Mutating a nanobody against a bacterial AsnC family transcriptional regulator

The target, an AsnC family regulator: MGSARLGHPVLDDTDQAILASLAGGKGRPTSEIAEAIALTPRATRTRLARLVGRGLVREIGTGPQDPQRRYYLADRGPA

The starting nanobody: QVQLQESGGGLVQAGGSLRLSCAASGTIDNIVYWGWYRQAPGKERELVAGILQRGGTNYADSVKGRFTISRDNAKNTVYLQMNSLKPEDTAVYYCAVILLDWGRGPRIKLYWGQGTQVTVSS

The site on the target included a helix bearing Asp13, Gln16, Leu19 and Ala20, flanked by His8, Pro9, Leu11 and Ala23 in loops. Leu56 and the stretch from Leu73 to Arg76 extended this surface. Residues are numbered sequentially along each chain, without an antibody numbering scheme. All structures and outcomes were computed, and none was measured in an experiment.

Round 1 put tyrosine in place of Leu110, a CDR3 residue resting against the target's Ala23, Leu73 and Arg76. Predicted binding was much weaker than for the starting design. No reliable pose emerged, perhaps because the ring was too bulky for this spot.

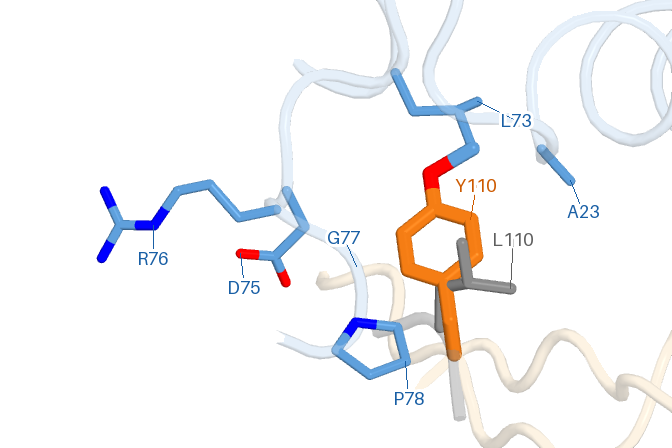
Tyrosine (orange) in place of Leu110 (gray), with target residues including Ala23, Leu73 and Arg76 in blue. Throughout, dashed lines are the polar contacts of just the one model drawn; the description keeps to bonds found in a majority of the models.

Round 2 combined tyrosine in place of Trp102 with lysine in place of Ile108, both in CDR3. The tryptophan had touched the target's Gly2, His8 and Pro9, and the isoleucine its Leu19, Leu56 and Leu73. Predicted affinity decreased sharply, and the binder could not be placed with confidence. A charge among leucines may have been costly, but neither mutation was tested alone.

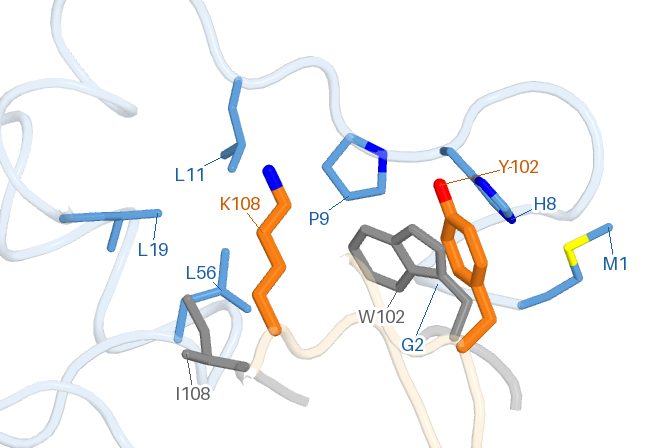
Tyr102 and Lys108 laid onto the earlier pose, near target His8, Pro9, Leu19 and Leu56.

Round 3 introduced glutamine in place of Tyr33 in CDR1 and serine in place of Gln53 in CDR2. Tyr33 had covered target Ala20, while the backbone of Gln53 hydrogen-bonded to target Gln16. The pair was predicted to be highly beneficial, and this variant became the current lead. Both contacts survived, and Ser53 added a hydrogen bond to Gln16. The binder's Val32 now met target Gln16 and Leu19, and its Ile98 moved from Leu19 to Ala20. Together, the smaller side chains may have seated the helix better.

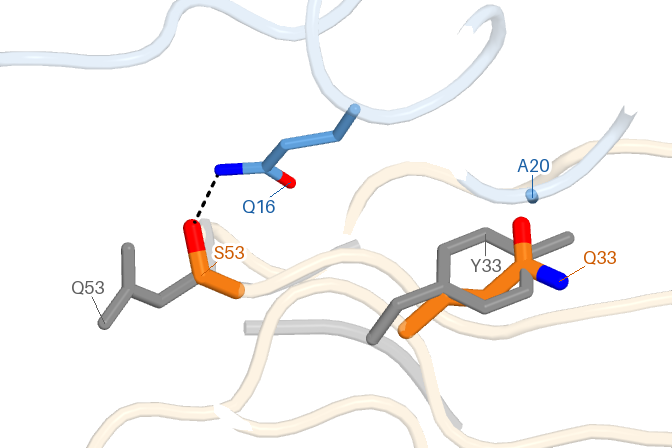
The mutations to Gln33 and Ser53, with target Gln16 and Ala20.

Round 4 tried isoleucine in place of Val32, the CDR1 residue lying against target Gln16 and Leu19. This was expected to hurt. Ile32 only grazed those residues and target Leu11, and the binder's Ser53 lost its hydrogen bonds, suggesting that the extra carbon disturbed a close fit.

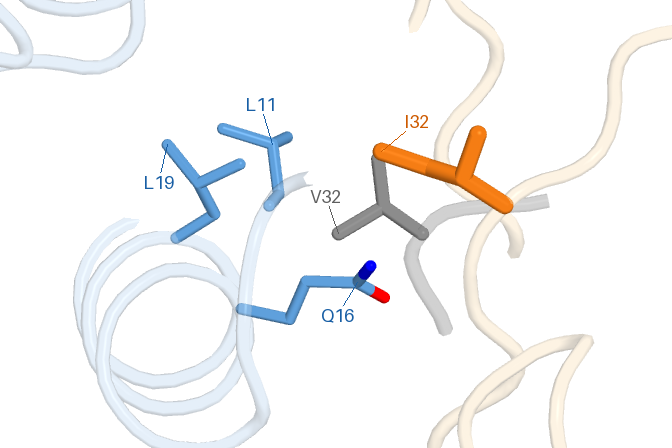
Isoleucine in place of Val32, with target Leu11, Gln16 and Leu19.

Round 5 placed glutamine in place of Trp102, whose ring lay on target His8 and Pro9. Predicted binding was far weaker, with no dependable pose. A small amide probably could not replace the broad indole surface.

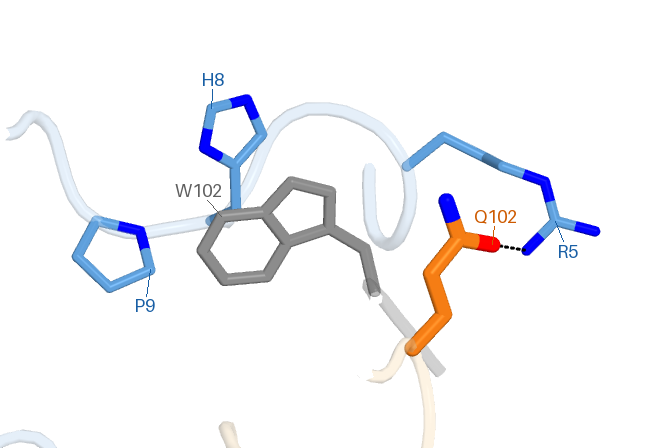
Glutamine in place of Trp102, with target Arg5, His8 and Pro9.

Round 6 tested arginine in place of Trp102, at the same contact with target His8 and Pro9. The mutation was predicted to be strongly deleterious, and the pose was again uncertain. Length and a flat, charged tip were apparently no substitute for the ring.

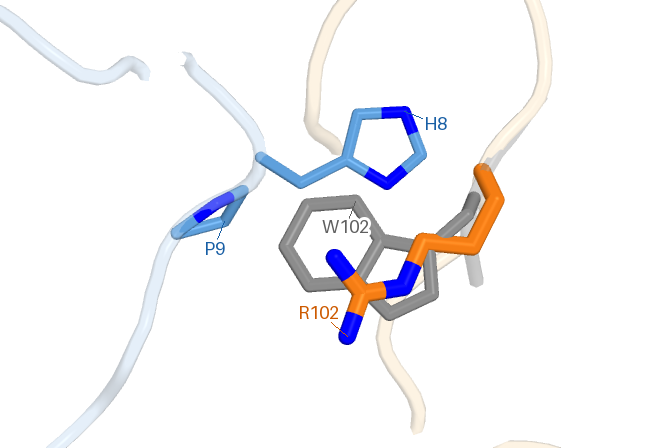
Arginine in place of Trp102, with target His8 and Pro9.

Round 7 brought aspartate in place of Leu110, which in the current lead touched target Ala23. Predicted affinity decreased greatly. Asp110 formed a salt bridge with target Arg76 but gave up Ala23. The ion pair likely did not repay the lost packing and the cost of stripping water from a carboxylate.

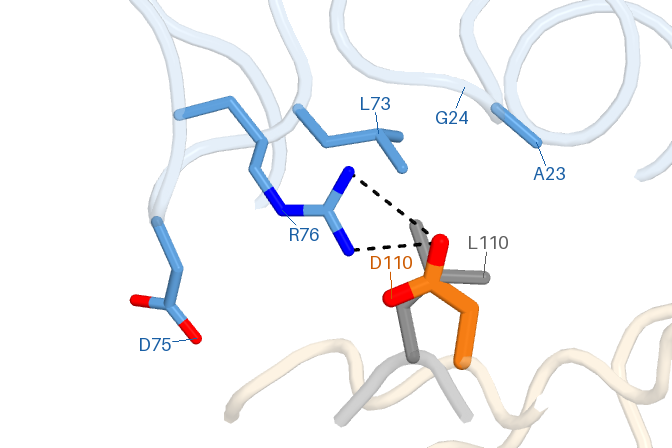
Aspartate in place of Leu110, with target Ala23, Asp75 and Arg76.

Round 8 put phenylalanine in place of Leu100, which reached from CDR3 to target Leu11 and Leu56. It was expected to hurt considerably, and no trustworthy pose was found. Both side chains are hydrophobic, so size or shape was the likely problem.

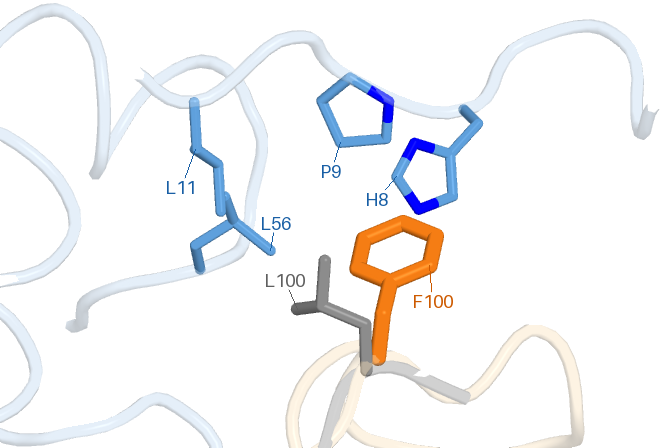
Phenylalanine in place of Leu100, with target Leu11 and Leu56.

Round 9 tried tyrosine in place of Arg107, a CDR3 residue that only brushed target Leu56. Predicted binding was stronger, and the mutation joined the current lead. Tyr107 settled against Leu56, as did the binder's Trp102. An aromatic ring plausibly covered this leucine better than a flexible, charged chain.

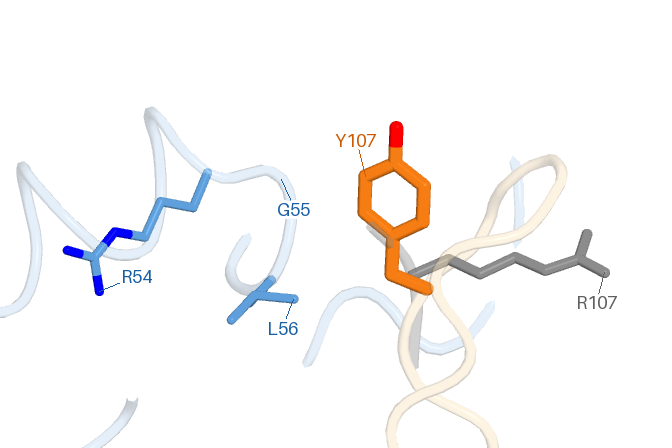
Tyrosine in place of Arg107, with target Arg54, Gly55 and Leu56.

Round 10 paired isoleucine in place of Val32 with isoleucine in place of Pro106. The valine had contacted target Gln16 and Leu19, and the CDR3 proline target Asp75 and Arg76. Predicted affinity decreased steeply. The pose shifted, neither isoleucine packed closely, and the binder's Ser53 lost its hydrogen bonds to Gln16, although its Gln33 gained one. Ile32 had already been unfavorable alone, so the proline's share remained unclear.

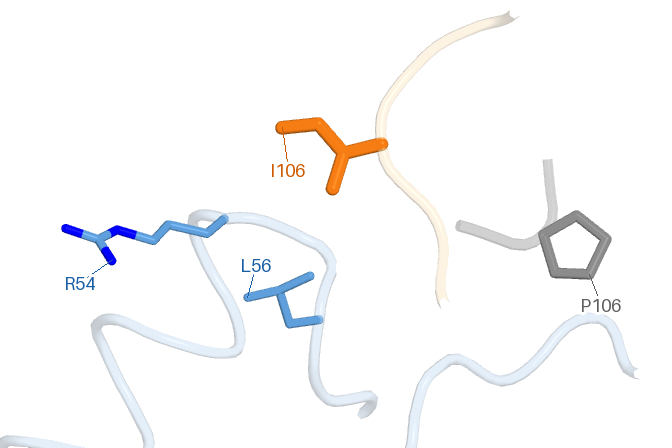
Isoleucine in place of Pro106 near target Arg54 and Leu56, with the old binder laid onto the new pose.

Round 11 restored tyrosine in place of Gln33, opposite target Ala20. The reversal was predicted to be highly deleterious. Tyr33 still touched Ala20, but the binder's Ile98 slid back to target Leu19, and its Val32 lost that leucine. Tyrosine seemed to alter how its neighbors met the helix.

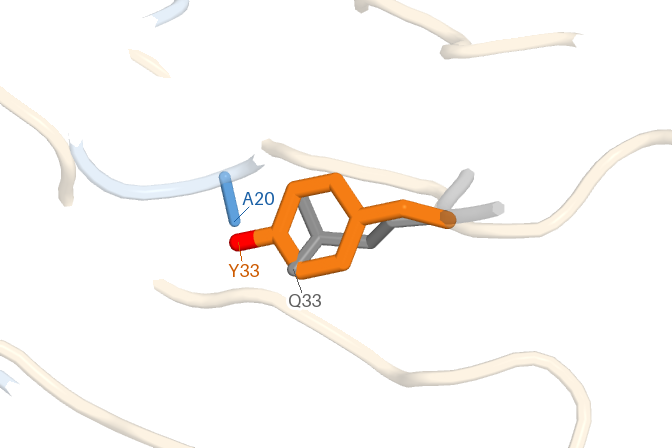
Tyrosine in place of Gln33, with target Ala20.

Round 12 revisited glutamine in place of Trp102, which now touched target Leu56 as well as His8 and Pro9. Predicted binding was much weaker. Gln102 kept only a glancing contact with His8, again pointing to a need for a large ring.

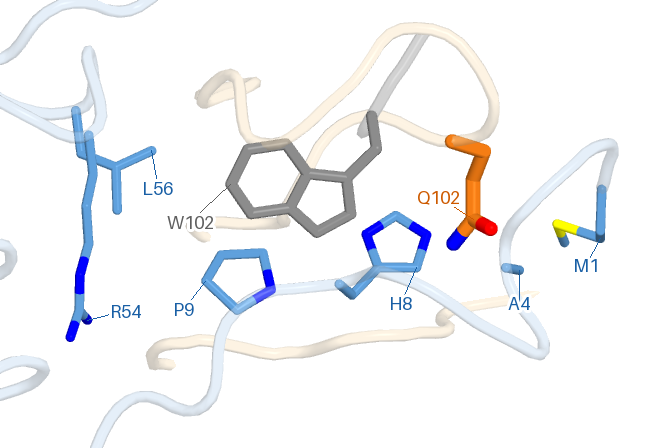
Glutamine in place of Trp102, with target His8, Pro9 and Leu56.

Round 13 combined leucine in place of Ile108 with methionine in place of Leu110. The former position had contacted the target's Leu56, Leu73, Ala74 and Asp75, and the latter its Ala23 and Asp75. The pair was expected to hurt substantially. Leu108 traded Ala74 and Asp75 for target Leu19, Met110 added Leu73, and the binder's Ile98, Trp102 and Pro106 each lost packing. Even conservative changes could apparently unsettle CDR3, though their effects were not separated.

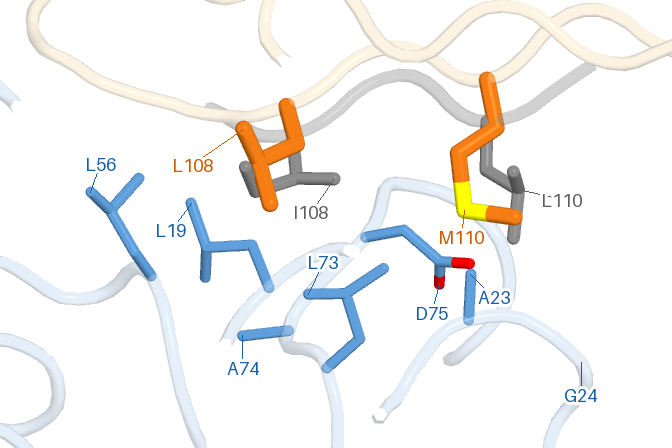
The mutations to Leu108 and Met110, with target Leu19, Ala23, Leu56, Leu73 and Asp75.

Round 14 tested valine in place of Trp102, against target His8, Pro9 and Leu56. Predicted affinity decreased markedly. Val102 reached only His8, and the binder's Pro106 left target Asp75 and Arg76. Hydrophobicity without reach seemed insufficient.

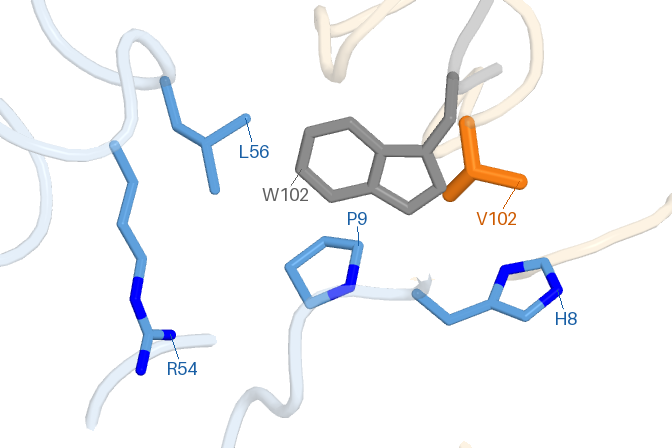
Valine in place of Trp102, with target His8, Pro9 and Leu56.

Round 15 introduced glutamine in place of Ser53 and valine in place of Ile108. The serine had hydrogen-bonded to target Gln16, and the isoleucine had touched target Leu56 and Leu73 through Asp75. Predicted binding was weaker. Gln53 scarcely reached Gln16, and Val108 lost target Ala74. Either loss could have contributed.

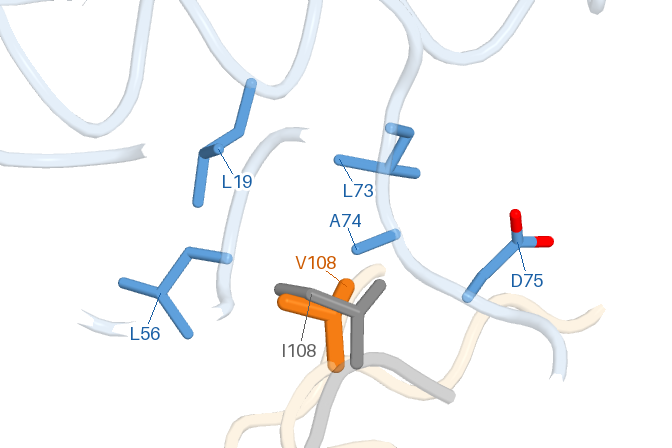
Valine in place of Ile108, with target Leu56, Leu73, Ala74 and Asp75.

Round 16 put phenylalanine in place of Gln33, over target Ala20. Predicted affinity increased, and the mutation was kept. Phe33 also touched Ala20, while the binder's Ile108 lost target Ala74, so the contacts did not explain the gain. Since tyrosine had fared poorly in the same background, its hydroxyl may have been the liability, with the bare ring suiting alanine's methyl group.

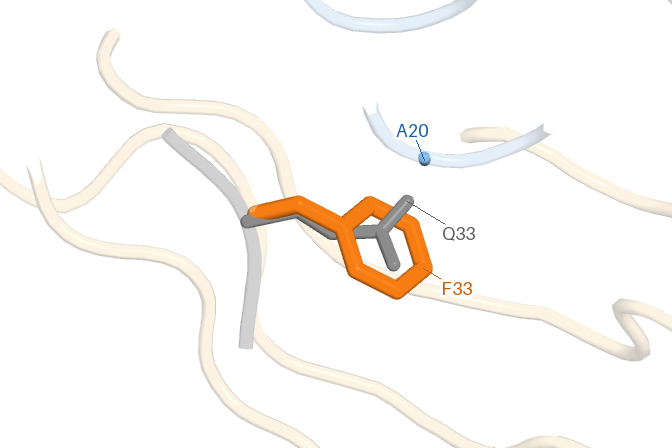
Phenylalanine in place of Gln33, with target Ala20.

The best design carried Phe33, Ser53 and Tyr107, and its predicted binding was far stronger than at the start, with a confidently modelled interface.

Its sequence: QVQLQESGGGLVQAGGSLRLSCAASGTIDNIVFWGWYRQAPGKERELVAGILSRGGTNYADSVKGRFTISRDNAKNTVYLQMNSLKPEDTAVYYCAVILLDWGRGPYIKLYWGQGTQVTVSS

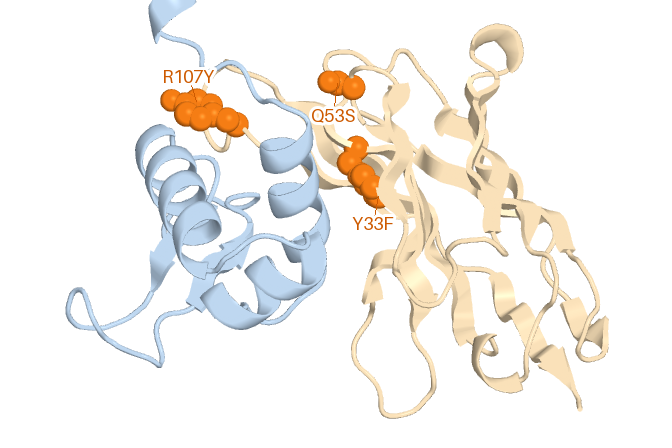
The final complex, with the target pale blue, the binder pale orange and the side chains that differ from the start as orange spheres.

Overall, the predictions favored a closely fitted, hydrophobic CDR3. It laid Trp102 across the target's His8, Pro9 and Leu56, gathered Leu100, Tyr107 and Ile108 around that same leucine, and set Leu110 against target Ala23. Along the target's helix, they favored a compact valine at binder position 32, phenylalanine at 33 over Ala20, and serine at 53 hydrogen-bonding to Gln16. The binder's Tyr37, Leu52, Ile98 and Trp112 also made contact but were never varied.

The predictions argued against replacing Trp102, adding bulk at 32 or 100, placing tyrosine at 33, and placing tyrosine or aspartate at 110. Changes at 108 also fared poorly, though they were tried only in pairs. At this site, side-chain shape appeared to matter alongside hydrophobicity, and a new salt bridge did not guarantee stronger predicted binding.